# A minibinder on a helical face of an oomycete polyprotein

The surface covered by this binder was mostly helical, with exposed aromatic and aliphatic side chains bordered by charged ones. It belonged to a polyprotein from Oomycota, and the sequence used may represent a single domain.

Target sequence: MSPTTPDAGDILREDNYFVWEFNARVRLAKKRLIEHLDAMKAPEEGDASASTWKVNDMNAFAIVSTMISTNLQSMVRTAKTTAEAWDILKTFFLRQSMHNRVQL

The binder had 94 residues and laid two helices against that surface.

Starting binder sequence: SKESEAVLERFEKRLKEIVDAAIKLAEESDDEDDDEIIDKVLRERLAFIISEFIFAADQFPPDEKKEMKRAFRKKLQKELAKVEREAEKKKALQ

The two are predicted to dock like this:
């Protein structure tokens, strides 16, 4: 680890979402938690795997939360799942990118 | 045009940023399994960037589109070569 390049995408800020998303996906993938970013992967309530999923989701949410700067933490305060938090961030930050892509 | 150059520059910056981030994470990794995970996520994100670029470039006249795609492919090849060089350097130090 180099002390001269501490955090280009390690902590989400207003200007680094694109790189931050990559870093977050890698960190979750290393823990086998990347599937928690997709709400469609969650098991039905009452399924045998639902309680394990919920514990793993708490871990995934903690990881994502540690990667968000203090001034942006409130954006995900209402999220009850990792996928919900992820969608909030994606929707907020990628609106500018979707606007640019559609217009050009 | 200025518009096509701005789009190309934006996507070239995205390529560089993602590749640099992957290299940084690989340098921090001691585990070959982690290296495979980083590579997989990198390749998935690059495919997404390529798809978005093609969509954006298709909005321009044929002459500009062709030049944009040529320049983007050259930058992509340069960035992928950088990934390979850094991976080989890491293996040589072991």
């Amino acid at each position: 680890m180099s002390p001269t390049t501490p955090d280009a995408g390690d902590i989400l800020r207003e200007d680094n979402y694109f790189v931050w998303e990559f870093n977050a996906r890698v960190r979750l993938a290393k823990k086998r938690l990347i599937e928690h970013l997709d709400a469609m992967k969650a098991p039905e309530e009452g399924d045998a795997s639902a309680s394990t999923w919920k514990v793993n989701d708490m871990n995934a949410f903690a990881i994502v939360s540690t990667m968000i700067s203090t001034n942006l933490q409130s954006m995900v305060r209402t999220a009850k799942t990792t996928a919900e938090a992820w969608d909030i961030l994606k929707t907020f930050f990628l609106r500018q990118s979707m606007h640019n892509r559609v217009q050009l | 045009s200025k518009e096509s150059e701005a789009v190309l520059e934006r996507f070239e910056k995205r390529l560089k940023e993602i590749v640099d981030a992957a290299i940084k994470l690989a340098e921090e990794s001691d585990d070959e399994d982690d290296d495979e995970i980083i590579d997989k996520v990198l390749r998935e994100r690059l495919a997404f960037i390529i798809s978005e670029f093609i969509f954006a470039a298709d909005q321009f006249p044929p002459d500009e589109k062709k030049e944009m795609k040529r320049a983007f492919r050259k930058k992509l090849q340069k960035e992928l070569a950088k990934v390979e060089r850094e991976a080989e350097k890491k293996k040589a130090l072991q």

All structures and binding outcomes here were computed, and none was measured. Each candidate was made from the best design so far, called the parent sequence, and compared with it.

## The first helix opposite target F22

Candidate 1 changed A to R at position 22, where the binder's alanine lay against target F22. Computed binding held about level, and the change was not kept. The arginine touched the same ring, so this site apparently had room for a longer side chain.

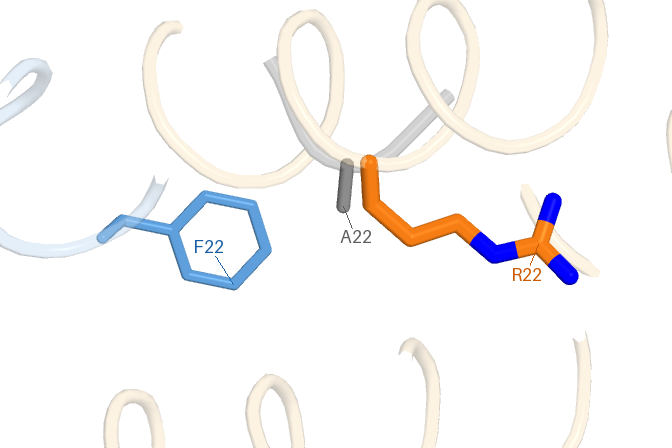
A to R at position 22 beside target F22, with the old side chain gray, the new one orange and the target blue. These views use one predicted model apiece and draw its polar contacts as dashes; the discussion ignores those that don't recur across predictions.

Candidate 2 changed A to L at position 21, another alanine resting on target F22. It came out far behind in the prediction. The binder could not be placed reliably, possibly because leucine needed more room than this spot offered.

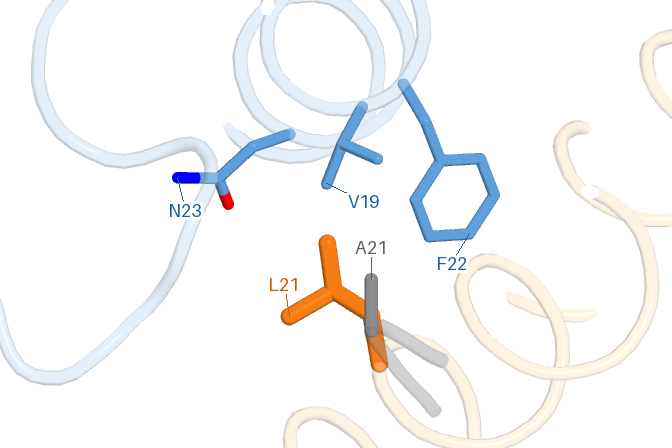
A to L at position 21, with target V19, F22 and N23.

## The edges of the interface and positions outside it

Candidate 3 changed R to W at position 14, K to V at 24 and I to W at 37. On the target, the arginine had touched F18 and hydrogen-bonded to S97, the lysine had paired with D10, and the isoleucine had met A29 and K30. Computed binding went down sharply. No dependable complex emerged to show which change was responsible.

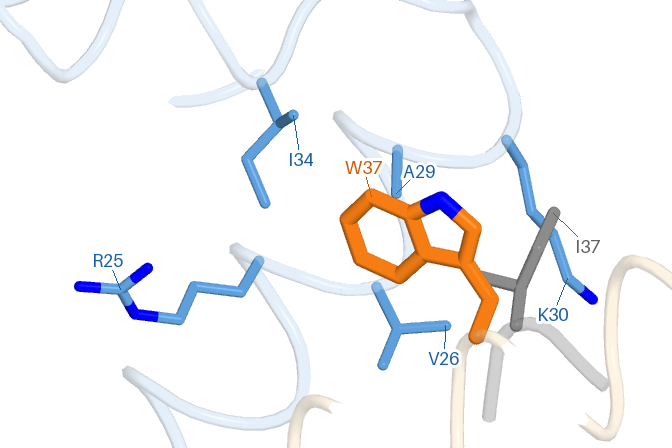
I to W at position 37, with target R25, V26, A29, K30 and I34.

Candidate 4 changed K to R at position 24, I to P at 38 and E to D at 52. The lysine and glutamate had formed salt bridges with target D10 and R101, and the isoleucine had touched target K30. This candidate came out behind in the prediction, with its placement uncertain. Proline, which lacks a backbone amide hydrogen, may have disrupted the second helix, though it was not tested alone.

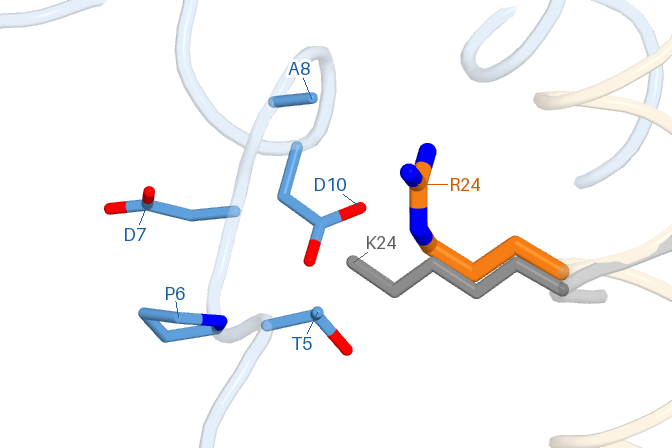
K to R at position 24, overlaid on the parent's pose, with target T5, P6, D7, A8 and D10.

Candidate 5 changed I to T at position 50, a second-helix site with no lasting target contact. Computed binding went up greatly, and this became the parent sequence. The threonine had no steady partner on the target either, although binder L25 now reached target N23. The contacts did not explain so large a gain.

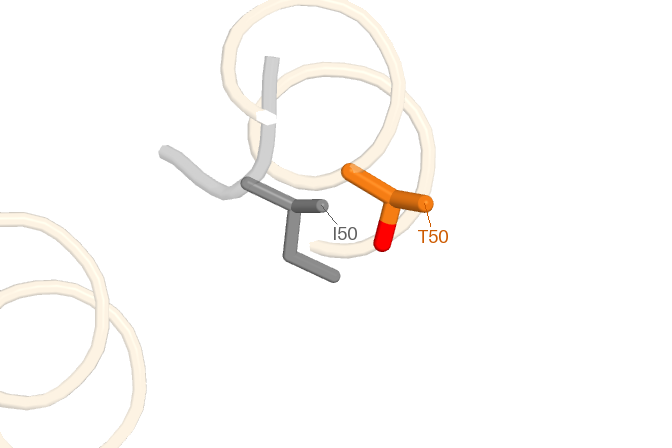
I to T at position 50, with no target residue near enough to draw.

Candidate 6 changed D to P at position 34, where the aspartate had leaned on target K30. The prediction put it far behind, with no trustworthy binding arrangement. Removing an acid beside the lysine, or constraining the backbone, could account for the loss.

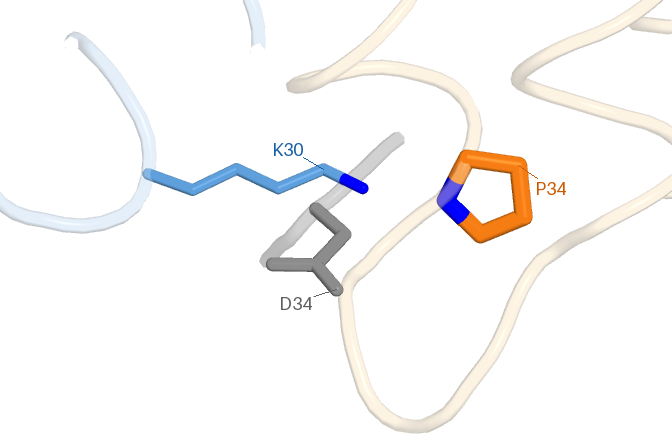
D to P at position 34, overlaid on the parent's pose, with target K30.

Candidate 7 changed E to L at position 9, a first-helix site without a steady target partner. Computed binding stayed about the same, and the parent sequence was retained. Leucine did not engage the target either, which probably explained the indifference.

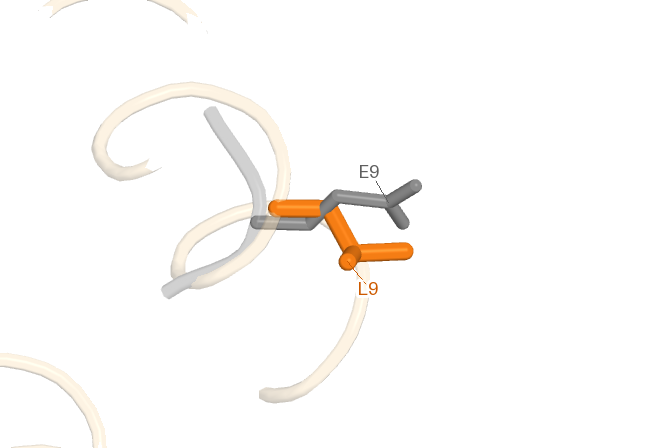
E to L at position 9, with no target residue close enough to show.

## The patch around target F22 and V26

Candidate 8 changed V to Y at position 41, where valine had sat against target F22 and V26. Computed binding went down. The tyrosine met target R25, V26 and A29 but not F22, and binder L25 and L42 lost that ring too. Salt bridges appeared to target D10 and R27, but apparently could not repay the disturbed hydrophobic packing.

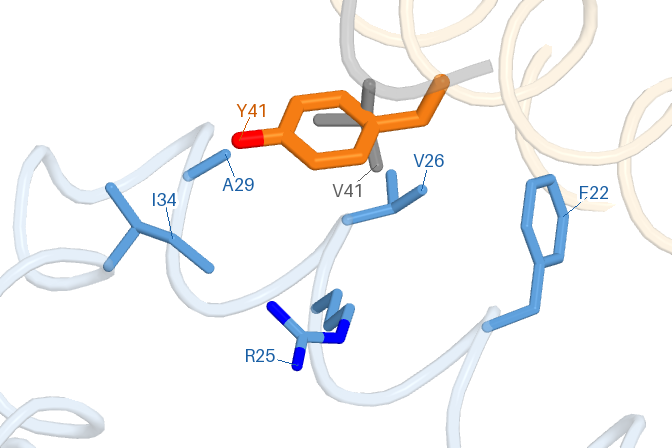
V to Y at position 41, with target F22, R25, V26, A29 and I34.

Candidate 9 changed V to I at position 41, replacing the same valine on target F22 and V26. It came out behind in the prediction. Isoleucine kept both contacts and added target R25, so lost contacts were not the explanation. Together with the tyrosine, this suggested a space sized for valine.

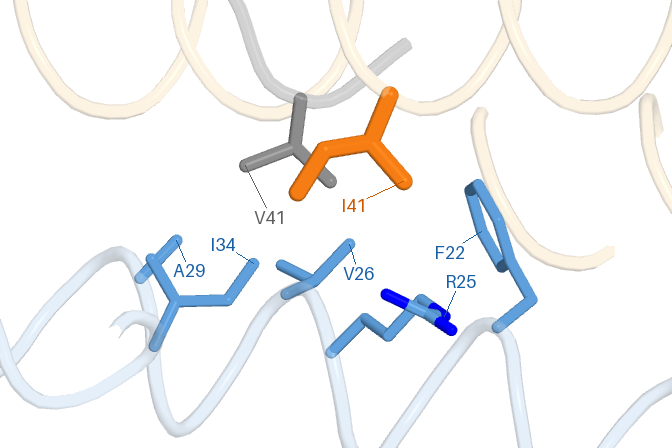
V to I at position 41, with target F22, R25, V26, A29 and I34.

Candidate 10 changed E to D at position 17, I to V at 38 and L to F at 42. The glutamate had grazed target F18 and V19, the isoleucine had brushed target V26, and the leucine had rested on target F22. Computed binding fell steeply. The binder shifted, with aspartate on target V19, valine skimming V26 and K30, and phenylalanine on F22. Reshaping the central side chains may have spoiled their fit.

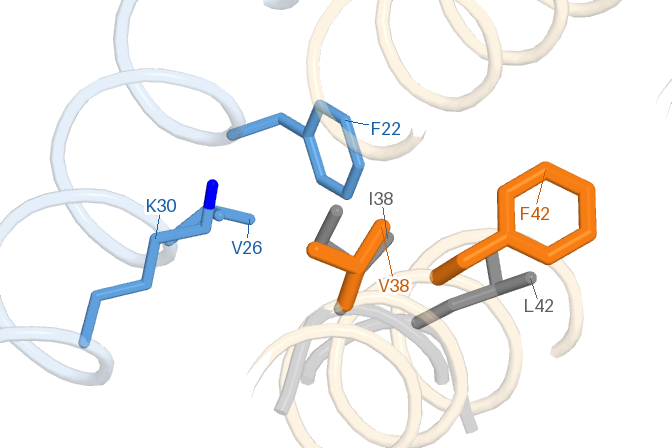
I to V at position 38 and L to F at 42, with target F22, V26 and K30.

## Along the target helix from F18 to K30

Candidate 11 changed R to L at position 10, E to M at 17 and F to E at 48. Only the glutamate had been in touch with the target, lightly, at F18 and V19. This candidate came out ahead in the prediction, and all three changes were carried forward. Methionine settled against target F18 and V19, the new glutamate formed a salt bridge with target R25, and leucine found no steady partner. Binder R45 also gained contact with target F18. Better packing and charge pairing may both have helped.

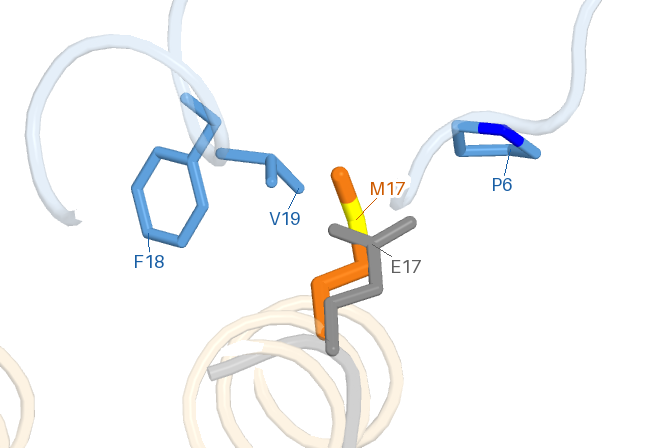
E to M at position 17, with target P6, F18 and V19.

Candidate 12 changed I to K at position 37, where isoleucine had covered target A29 and K30. Computed binding dropped. Lysine kept those contacts but brought its positive charge near target R32, making repulsion a likely cause.

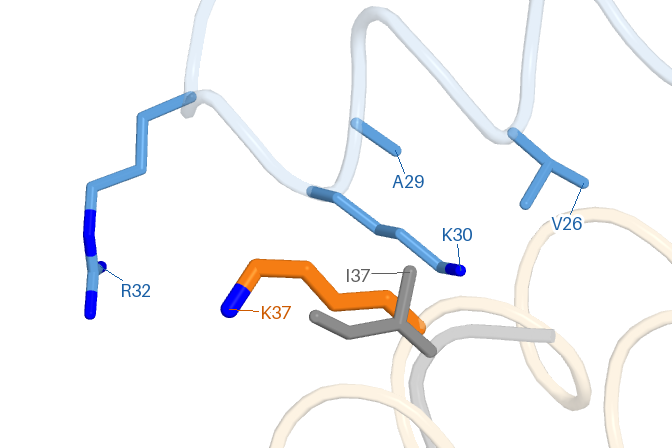
I to K at position 37, with target V26, A29, K30 and R32.

Candidate 13 changed M to F at position 17, I to V at 18 and D to E at 34. On the target, the methionine had touched F18 and V19, the isoleucine F18 and F22, and the aspartate had both leaned on and paired with K30. The prediction placed it behind. Phenylalanine preserved its site's contacts, but valine lost target F18 and glutamate kept only the salt bridge. Binder R45 and I49 also left target F18, so thinner packing may have outweighed gains elsewhere, including those at target R101.

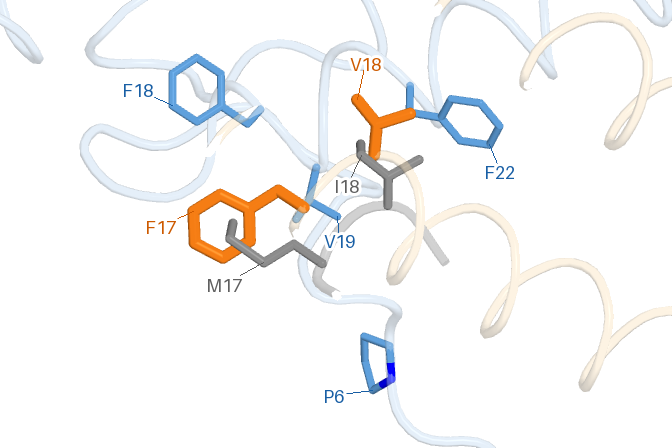
M to F at position 17 and I to V at 18, with target P6, F18, V19 and F22.

Candidate 14 changed R to M at position 14, I to Y at 37 and R to A at 45. Binder R14 had touched target F18, and binder I37 target A29 and K30. Binder R45 had spanned target F18 and F22 and paired with target E21, while lying near the like charge of target R25. Computed binding went down a long way. Methionine kept target F18 and tyrosine added a hydrogen bond to target R32, but alanine retained only target F22, and binder E48 lost its salt bridge. Shortening residue 45 plausibly contributed.

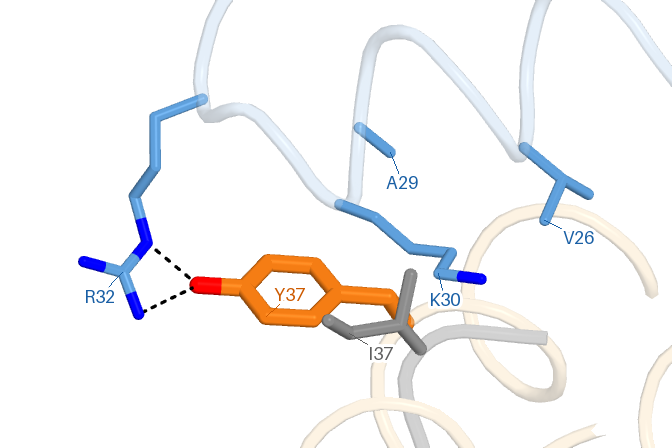
I to Y at position 37, with target V26, A29, K30 and R32.

Candidate 15 changed M to D at position 17, K to R at 24 and R to L at 45. The methionine had covered target F18 and V19, the lysine had just reached target D7, and the arginine had engaged target F18, E21 and F22, close to R25. Computed binding went up, making this the new parent sequence. In a shifted pose, aspartate kept the methionine's contacts, the new arginine paired with target D7, and leucine lay against target E21, F22 and R25. Binder R14 took over the salt bridge to target E21, while binder A6 and L10 reached target R101 and F18. Relieving repulsion while preserving packing may have helped, but no change was isolated.

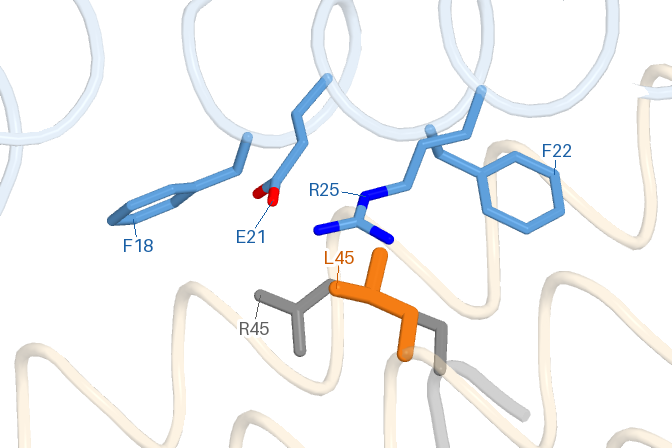
R to L at position 45, with target F18, E21, F22 and R25.

## The target flank from K90 onward and the adjoining core

Candidate 16 changed F to Y at position 11, L to M at 42 and E to R at 52. The old residues had respectively touched target M98, touched target F22 and paired with target K90. It came out behind in the prediction. Methionine held its contact, tyrosine lost target M98, and arginine met target L94 but sat near the positive K90. The charge reversal was a plausible cost, as was the lost bridge between binder R14 and target E21.

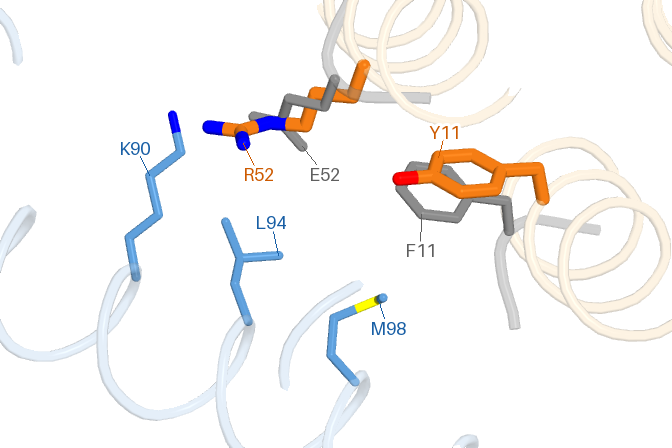
E to R at position 52 and F to Y at 11, with target K90, L94 and M98.

Candidate 17 changed V to I at position 7, R to Y at 14 and V to I at 41. Binder V7 had lacked a steady contact, R14 had touched target F18 and L94 and paired with target E21, and V41 had met target F22, R25 and V26. Computed binding went down heavily. The binder moved, its I7 grazing target R101, its Y14 keeping only target F18, and its I41 adding target I34. Isoleucine at 41 had already hurt alone, and losing the arginine's salt bridge may have deepened the loss.

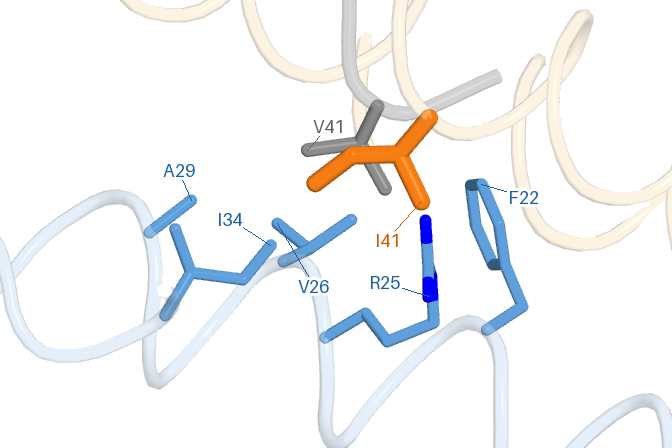
V to I at position 41, with target F22, R25, V26, A29 and I34.

Candidate 18 changed F to M at position 11, where the ring had rested on target M98. The prediction was about even, and the change was not adopted. Methionine brushed target L94, M98 and L104, perhaps trading a firm contact for a broader, lighter touch.

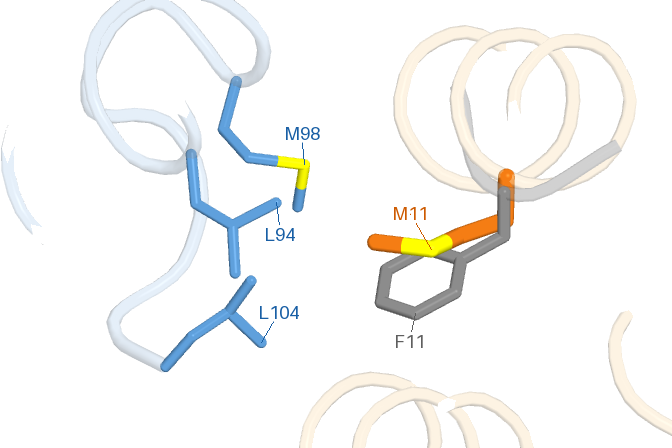
F to M at position 11, with target L94, M98 and L104.

Candidate 19 changed E to R at position 3, F to M at 11 and L to M at 45. On the target, the glutamate had skimmed R101 and V102, the phenylalanine had touched M98, and the leucine E21, F22 and R25. Computed binding hardly moved, so the parent sequence stood. Both methionines preserved their predecessors' contacts, suggesting that they were adequate substitutes, and arginine hydrogen-bonded to the backbone of target V102. Like charges drawing near target K90 and E21 may have offset any benefit.

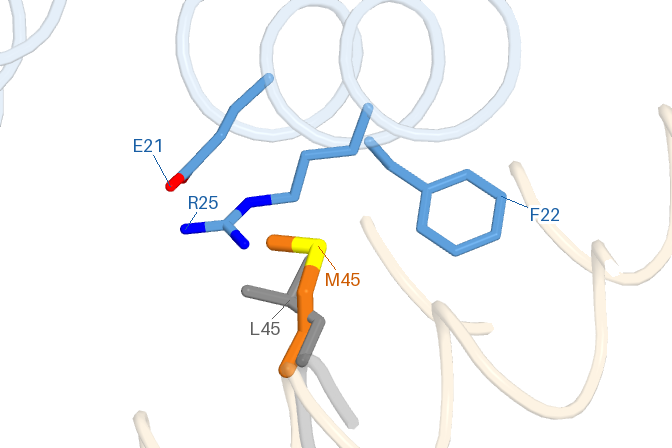
L to M at position 45, with target E21, F22 and R25.

## The interface as a whole

The best design was candidate 15, which came out far ahead of the start in the prediction and had a confidently modelled interface. It differed from the starting binder by carrying L10, D17, R24, L45, E48 and T50.

Final binder sequence: SKESEAVLELFEKRLKDIVDAAIRLAEESDDEDDDEIIDKVLRELLAEITSEFIFAADQFPPDEKKEMKRAFRKKLQKELAKVEREAEKKKALQ

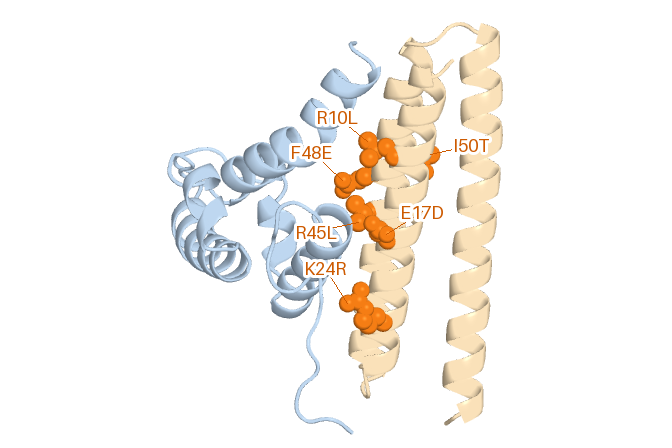
The final complex, with the target pale blue, the binder pale orange and side chains that differ from the start as orange spheres.

The predictions favored close hydrophobic packing over target F18, F22 and V26, supplied by binder I18, A21, L25, I38, V41, L42 and L45. Size mattered: alanine was preferred at 21 and valine at 41, whereas 45 accepted leucine or methionine. Further out, binder I37 suited target A29 and K30, and phenylalanine or methionine at 11 suited target M98. Threonine at 50 was strongly favored for reasons the contacts did not reveal.

Around this core, the favored designs offered complementary charges: binder R14 and R24 opposite target E21 and D7, and binder D34, E48 and E52 opposite target K30, R25 and K90. Most of that evidence came from combined changes. The predictions argued against larger side chains at binder positions 21 and 41, proline in the second helix's contact region, and positive charge beside target R32 or, less certainly, K90.